User: The target is an Hpt domain-containing protein from Pleomorphomonadaceae: MTNAALKPVQVPDDQQARPVDLAHLARQTHGNRDLEREVLHLFLIQSERLMKRLMADDGPRLELAHALVGSALGIGAWAVAKAAGRVETAAREAREDDGALPELADAVATANSYIRSLI

The starting design is a 72-residue minibinder: MSDHRDILDFLKELISEILSDDGSDDESEEKLEILKIVLRIVDALADDDDEEVKKLERRVEKAIEELERKNR

The predicted pose of the binder on its target:
């Protein structure tokens, strides 16, 4: 048996990773800064709209969570996408989300605070 | 260079969600504002030979016209 699995190849990043992967966003927009601002602005509007409904249990939780996953992936907000995916999975399986919704709210608030500092 | 996949998926899901939502008239102005932002983004992406982007642009234009007709 090899022991290659014993050693991590990469050191962890310093956790200063931005809530939005700006390199990803730049690739998606070909470096068009005005377009980046428009996409980020759209995410602010959509994420706040979706979170308001999710927190109020107003509407189909599965579809709302799914929409937020897609929104987050679009701008490179990976932590939001992951947290929204946990809410989506719980809704799809008709089970309680074990605190996934509050964690999602925190992730969205973090991402949106960062976005507001950019636009 | 022209791979806008993740943004297009975001826009498609947003459009689908907005058009399936039977919200009140109070939300119609917000939906229209969102779709106009979407149209600006799609217009900026549509300078490629990407038929998917062109198709999305036409869908957004139709959605805007429909909402504007309802708001009259």
């Amino acid at each position: 048996m090899t022991n290659a699995a014993l050693k991590p190849v990469q050191v962890p990043d310093d956790q200063q990773a931005r809530p939005v992967d700006l390199a990803h966003l730049a690739r998606q927009t070909h470096g068009n800064r005005d377009l980046e601002r428009e996409v980020l602005h759209l995410f602010l509007i959509q994420s706040e709209r979706l979170m308001k409904r999710l927190m109020a249990d107003d509407g189909p939780r599965l579809e709302l969570a799914h929409a937020l996953v897609g929104s987050a992936l679009g701008i490179g907000a990976w932590a939001v996408a992951k947290a929204a995916g946990r809410v989506e999975t719980a809704a799809r399986e008709a089970r309680e989300d074990d605190g996934a919704l509050p964690e999602l709210a925190d992730a969205v608030a973090t991402a949106n605070s960062y976005i507001r500092s950019l636009i | 260079m022209s791979d806008h996949r993740d943004i297009l998926d975001f826009l498609k899901e947003l459009i689908s969600e907005i058009l399936s939502d039977d919200g009140s008239d109070d939300e119609s102005e917000e939906k229209l504002e969102i779709l106009k932002i979407v149209l600006r983004i799609v217009d900026a992406l549509a300078d490629d030979d990407d038929e998917e982007v062109k198709k999305l642009e036409r869908r957004v234009e139709k959605a805007i016209e429909e909402l504007e007709r309802k708001n009259r």

How does it sit on the target?

Model: It lays two helices against a mostly helical surface. On the first, binder Phe10 sits among target Leu42, Phe43, Ser71 and Gly74, while binder Glu17 and nearby Asp21 pair with target Arg49 and Arg53. The second covers target Leu35, Val39, Leu42 and Ile45. The binder's N-terminal end hydrogen-bonds to target Gln28. However plausible, all the structures and binding effects here are computed, not measured.

User: The first trial puts methionine in place of binder Phe10, in that pocket by target Leu42 and Phe43. Does the variant hold on as well as before?

Model: Yes, and it is predicted to hold even better. Met10 keeps the ring's partners and adds target Val39, Gly70 and Ile75, probably because a flexible nonpolar chain follows the pocket's shape more closely. This design becomes the parent, the running best on which further swaps are made.

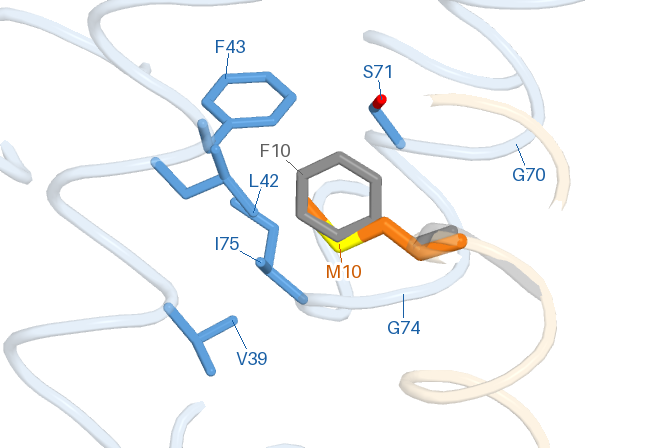
Methionine in place of Phe10 near target Val39, Leu42, Phe43 and Ile75, with the old side chain gray, the new orange and the target's residues blue. In every panel, a dashed line is a polar contact in that particular model; the discussion ignores those that don't recur across predictions.

User: Next come tyrosine in place of Arg5, threonine in place of Asp6 and glutamate in place of Ile18. Asp6 hydrogen-bonds to target His24 and Gln28, while Arg5 and Ile18 graze target Gln28 and Arg49 respectively. Is the effect on affinity positive, negative or null?

Model: Negative, as modelled. Tyr5 reaches target Gly70, Leu73 and Gly74, and Glu18 pairs with target Arg49, but Thr6 loses the hydrogen bonds and binder Met10 leaves target Leu42. The losses may outweigh the gains, though no swap is isolated. The parent stays.

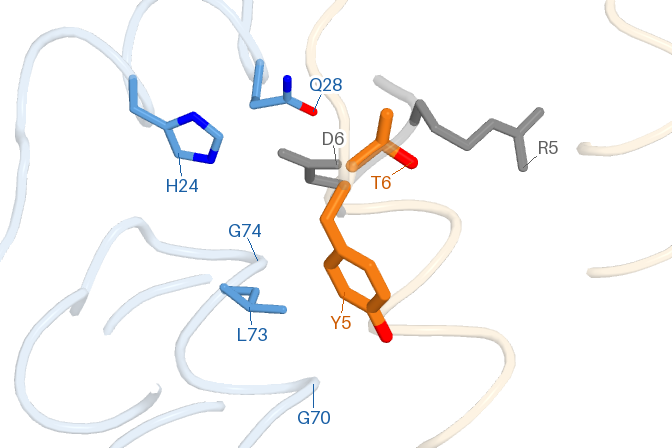
Threonine in place of Asp6 and tyrosine in place of Arg5, near target His24, Gln28 and Leu73.

User: Binder Ile37 rests on target Leu42. Is binding better with methionine in its place?

Model: Not better; predicted binding is unchanged. Met37 also reaches target His41 and Ile45, but the wider coverage apparently adds little, and the swap is not kept.

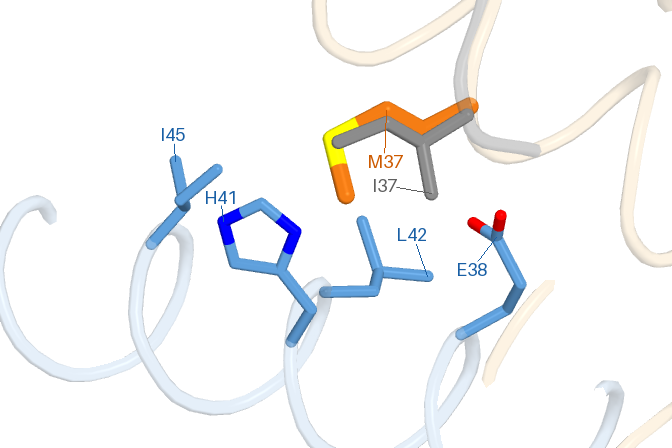
Methionine in place of Ile37, beside target His41, Leu42 and Ile45.

User: Take glutamate in place of Asp6, phenylalanine in place of Glu27 and tyrosine in place of Arg40. Asp6 bonds to target His24 and Gln28; the others form salt bridges with target Arg49 and Glu38 respectively. Does this variant hold on as well?

Model: No, it is predicted to hold far less well, and is dropped. It cannot be placed reliably on the target, so its contacts are unknown. Removing charged partners for both Arg49 and Glu38 is a plausible cause, but the longer side chain at position 6 could contribute.

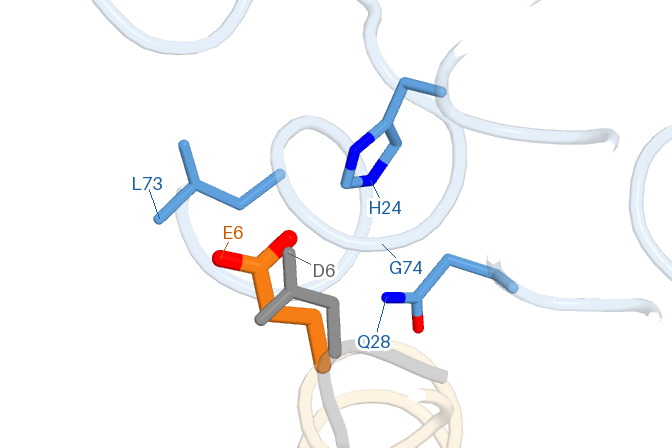
Glutamate in place of Asp6, with target His24, Gln28, Leu73 and Gly74.

User: What about tyrosine in place of Glu33, which only brushes target Ile45: positive, negative or null?

Model: Null, by prediction. Tyr33 lies against Ile45 and hydrogen-bonds to target His41, while binder Asp21 loses its salt bridge to target Arg49. These changes may cancel, and the parent stands.

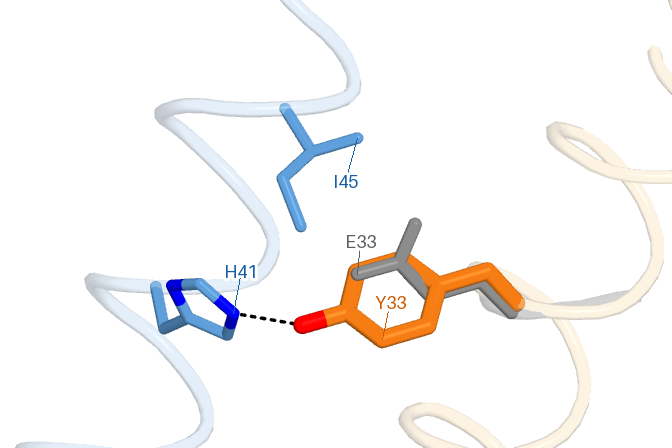
Tyrosine in place of Glu33, beside target His41 and Ile45.

User: Now leucine in place of Ile7, tyrosine in place of Leu14 and glutamate in place of Ile41. On the target, Ile7 touches Gln28 and Val39, Leu14 touches Leu42 and Gln46, and Ile41 touches Leu35, Glu38, Val39 and Leu42. Is binding better?

Model: No, it is predicted to be far worse, so none is kept. Leu7 retains its partners and Tyr14 adds a hydrogen bond to target Ser71, but binder Met10 loses target Phe43 and Ile75. Glu41, despite a hydrogen bond to the target backbone, puts a negative charge in a largely nonpolar patch beside target Glu38. Burial and repulsion probably both cost, though the bulky tyrosine may share the blame.

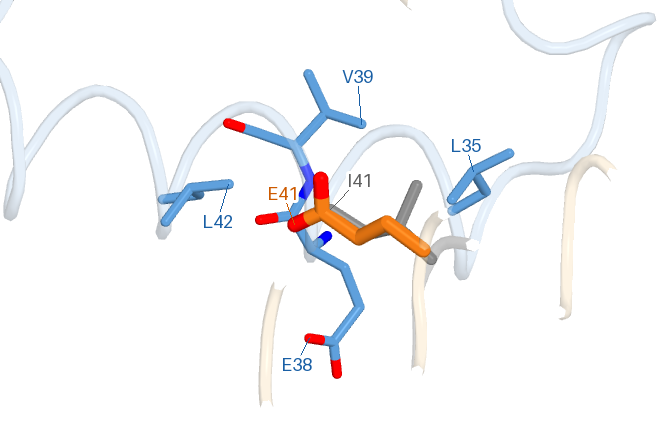
Glutamate in place of Ile41, among target Leu35, Glu38, Val39 and Leu42.

User: This trial has proline in place of Ser2, phenylalanine in place of His4 and phenylalanine in place of Met10. Ser2 has no lasting contact, His4 bonds to target Gln28's backbone, and Met10 fills the pocket. Does it hold on as well?

Model: Yes, about as well in the prediction. Pro2 stays clear, Phe4 skims Gln28, and Phe10 occupies the pocket without touching target Gly70 or Gly74. Methionine's earlier advantage doesn't show here; the accompanying swaps may mask it. The parent keeps Met10.

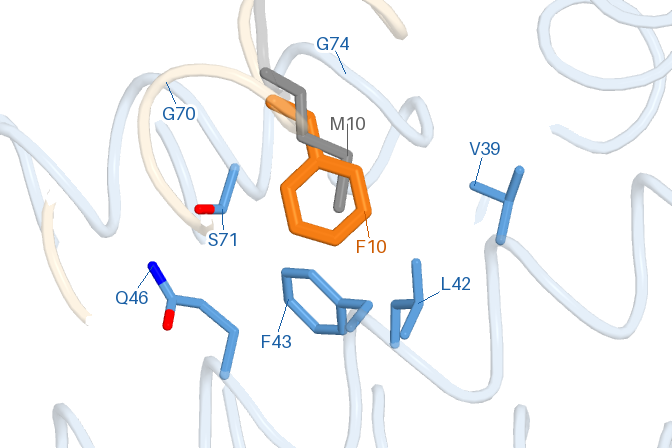
Phenylalanine in place of Met10, among target Val39, Leu42, Phe43 and Ser71.

User: Consider tyrosine in place of Asp3, leucine in place of Met10 and tyrosine in place of Asp21. Asp3 bonds to target Gln28 and His30, Met10 spans the pocket, and Asp21 pairs with target Arg49 and Arg53. Which way does affinity go?

Model: Sharply down, as computed, and the parent stays. Leu10 touches only target Ser71 and Gly74, Tyr3 loses the His30 hydrogen bond, and Tyr21 trades the salt bridges for contact with Arg53. Branched leucine may fail to reach the pocket's nonpolar wall, but its effect cannot be separated from the others.

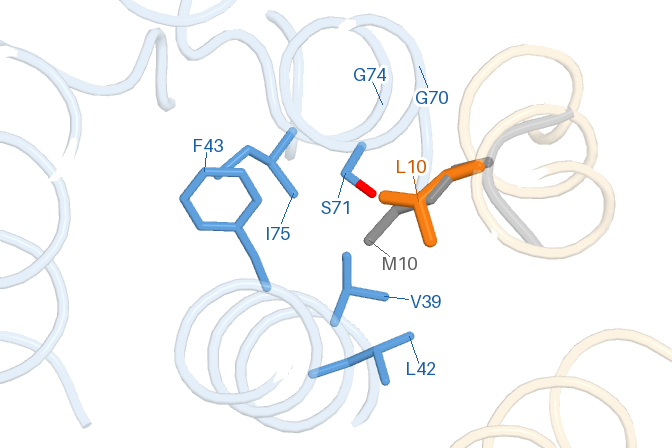
Leucine in place of Met10, among target Val39, Leu42, Phe43, Ser71 and Gly74.

User: Binder Glu17 pairs with target Arg49 and Arg53 and touches Ala67. Is binding better with glutamine in its place?

Model: No better, and no worse, in the model. Gln17 hydrogen-bonds to Arg49 and rests on target Leu50 and Ala67, which may make up for the missing charge. Glu17 remains.

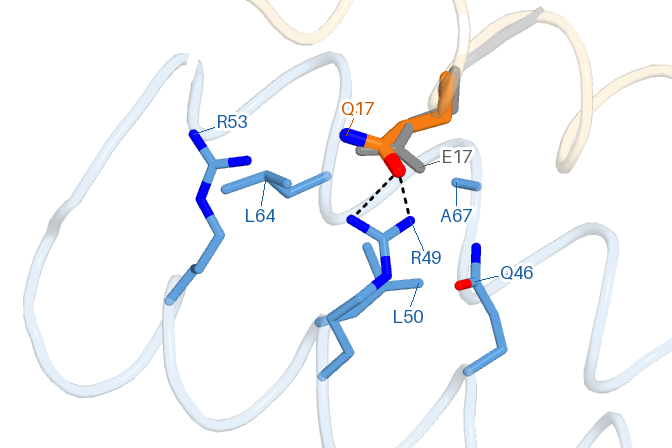
Glutamine in place of Glu17, near target Arg49, Leu50, Arg53 and Ala67.

User: Next are methionine in place of Leu11, threonine in place of Ile41 and isoleucine in place of Leu45. Leu11 grazes target Leu42, Ile41 covers target Leu35, Glu38, Val39 and Leu42, and Leu45 meets target Leu35. Is the hold as good?

Model: No, the predicted hold is far weaker, and the swaps are dropped. Met11 settles on Leu42 and the new isoleucine keeps Leu35, but Thr41 retains only Leu35. Both trials with a polar residue at binder position 41 fare badly, suggesting it needs nonpolar bulk, although neither changes it alone.

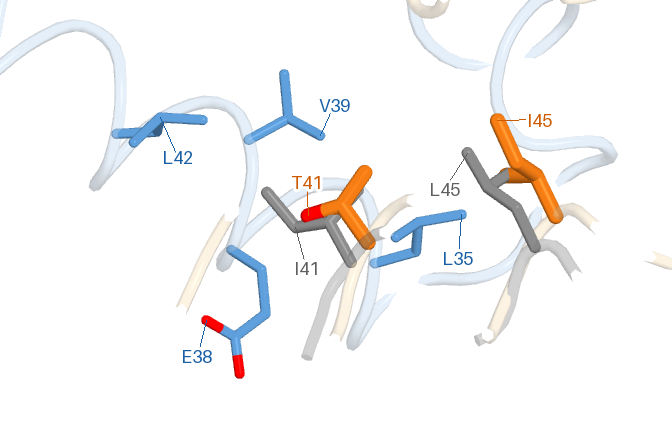
Threonine in place of Ile41 and isoleucine in place of Leu45, near target Leu35, Glu38, Val39 and Leu42.

User: Then come valine in place of Leu14, leucine in place of Glu30 and leucine in place of Ile34. Leu14 touches target Leu42 and Gln46, Glu30 target Arg49, and Ile34 target Ile45. Is the effect positive, negative or null?

Model: Positive, in the prediction. Val14 keeps the same partners, Leu30 and Leu34 each lie against both Ile45 and Arg49, and binder Glu17 gains a hydrogen bond to Gln46. The smaller valine may leave room for that bond, while leucine can pack along arginine's hydrocarbon stem. No single swap can claim the credit, and all three enter the new parent.

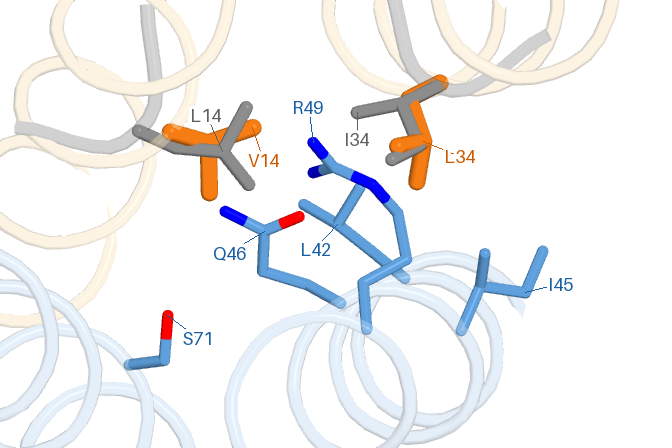
Leucine in place of Ile34 and valine in place of Leu14, near target Leu42, Ile45, Gln46 and Arg49.

User: Is binding better with histidine in place of Ala44, which touches target Leu35?

Model: Not better; it is modelled as about the same. His44 still touches only Leu35, so its extra size seems to buy nothing. Ala44 stays.

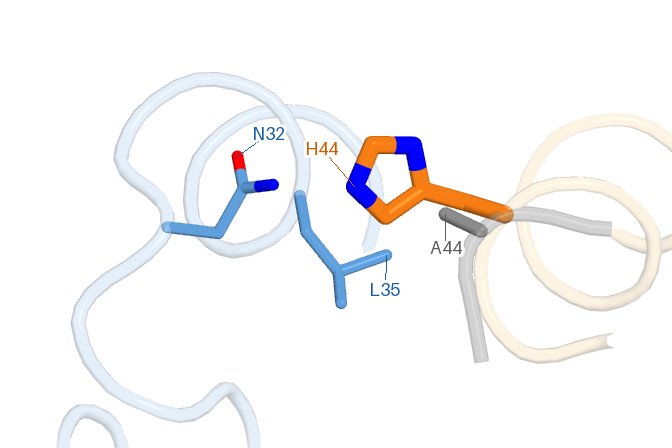
Histidine in place of Ala44, near target Asn32 and Leu35.

User: Binder Val38 sits against target Leu42. With serine in its place, does the design hold on as well?

Model: Yes, just as well by prediction, although Ser38 hardly reaches Leu42. Other binder residues also cover that leucine, perhaps making this contact dispensable. The parent is retained.

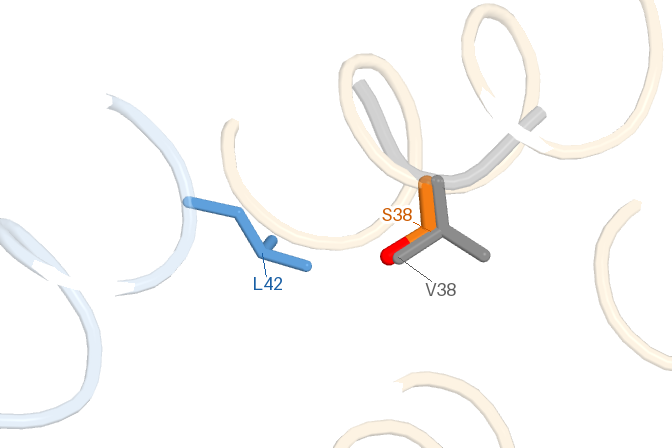
Serine in place of Val38, beside target Leu42.

User: How is affinity affected by proline in place of Asp3, which bonds to target Gln28 and His30?

Model: The computed effect is null. Pro3 loses the hydrogen bond to His30 but still rests against it and keeps the backbone bond to Gln28, so the carboxylate appears unnecessary. The swap is not carried forward.

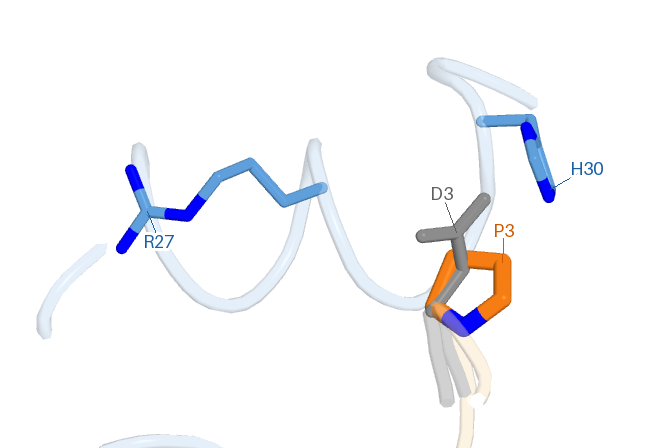
Proline in place of Asp3, near target Arg27 and His30.

User: Take phenylalanine in place of His4, with serine in place of both Asp21 and Val38. In this parent, His4 skims target Gln28 and His30, Asp21 pairs with target Arg49 and Arg53, and Val38 meets target Leu42. Is binding better?

Model: No, predicted binding is level with the parent, which stays. Phe4 lies on target Gln28, Thr29 and His30, while both serines nearly lose contact. Either gain and loss balance, or none of these contacts matters much.

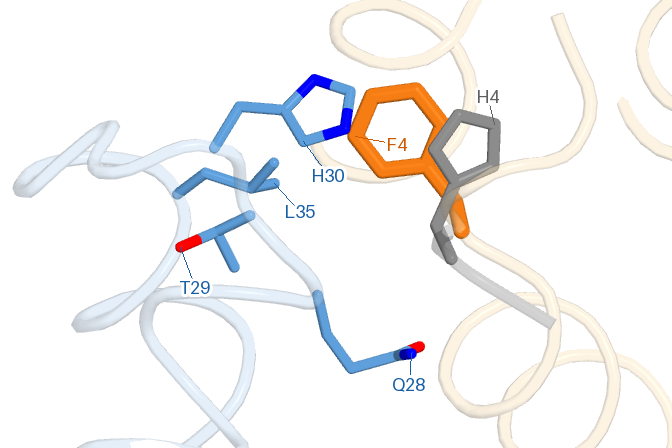
Phenylalanine in place of His4, near target Gln28, Thr29 and His30.

User: With only serine in place of Asp21, the partner of those two arginines, is the hold as good?

Model: Yes, it is expected to be just as good, though Ser21 scarcely reaches either. Exposed salt bridges often add little because water competes for the charges, which may apply here. The parent keeps Asp21.

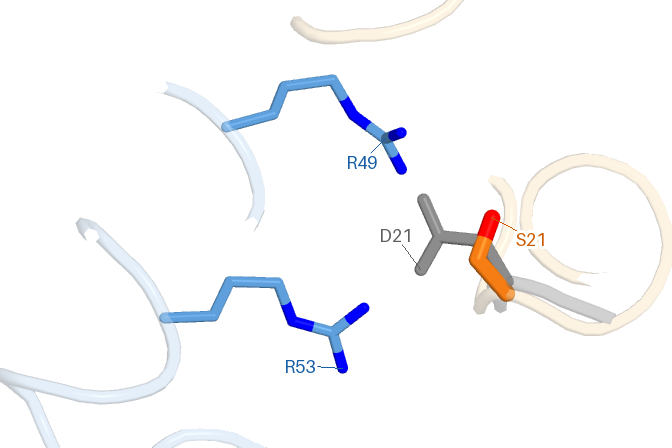
Serine in place of Asp21, near target Arg49 and Arg53.

User: Binder Leu30 lies on target Ile45 and Arg49. Is restoring glutamate in its place positive, negative or null?

Model: Null, as predicted, even though Glu30 only grazes Arg49. The earlier three-swap gain therefore probably owes more to Val14, Leu34 or both. Leu30 stays in the parent.

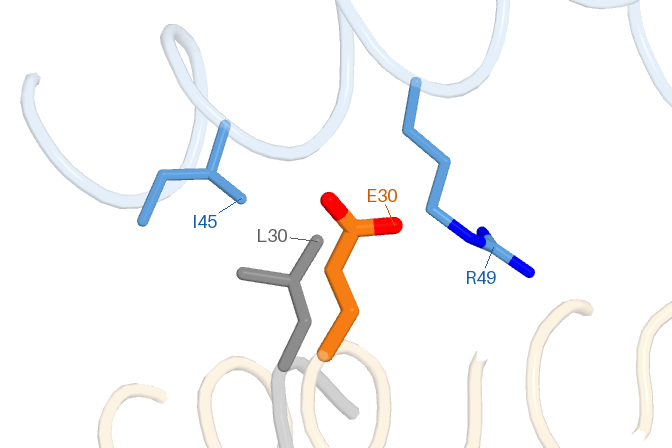
Glutamate in place of Leu30, near target Ile45 and Arg49.

User: Is binding better with methionine in place of Leu45, which touches target Leu35?

Model: Not better; the prediction is unchanged. Met45 keeps that contact, suggesting that either nonpolar chain serves, and the swap is not adopted.

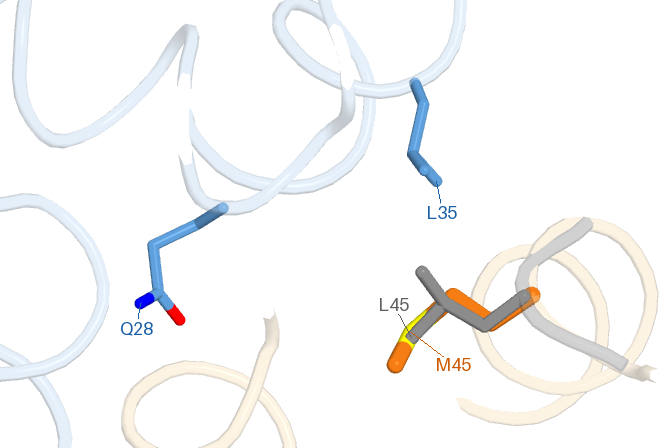
Methionine in place of Leu45, near target Gln28 and Leu35.

User: Which design is best overall?

Model: The one carrying Met10, Val14, Leu30 and Leu34. Its interface is modelled with confidence, and it is predicted to bind better than the start: MSDHRDILDMLKEVISEILSDDGSDDESELKLELLKIVLRIVDALADDDDEEVKKLERRVEKAIEELERKNR

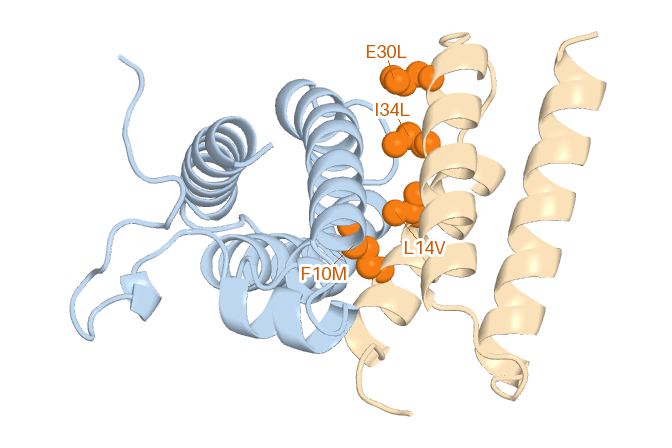
The final complex, with the target pale blue, the binder pale orange and the side chains that differ from the start as orange spheres.

User: What does this target want from a binder?

Model: The predictions favor a closely fitted nonpolar center. The clearest evidence is for methionine at binder position 10, reaching target Val39, Leu42, Phe43 and Ile75. From combined swaps, they also favor isoleucine at 41, between target Leu35 and Leu42, and valine at 14 together with leucine at 34, along the target helix from Leu42 to Arg49.

Around that center, they support keeping binder Asp6 by target His24 and Gln28, and binder Glu27 and Arg40 opposite target Arg49 and Glu38, though none is tested alone. Binder positions 3, 17, 21, 30, 33, 37, 38, 44 and 45 each tolerate the single swap tried, so extra contacts there need not improve predicted binding.

The things to avoid, all inferred from grouped swaps, are a polar or acidic residue at 41, a side chain at 10 that misses the pocket's nonpolar wall, and removing several polar anchors at once.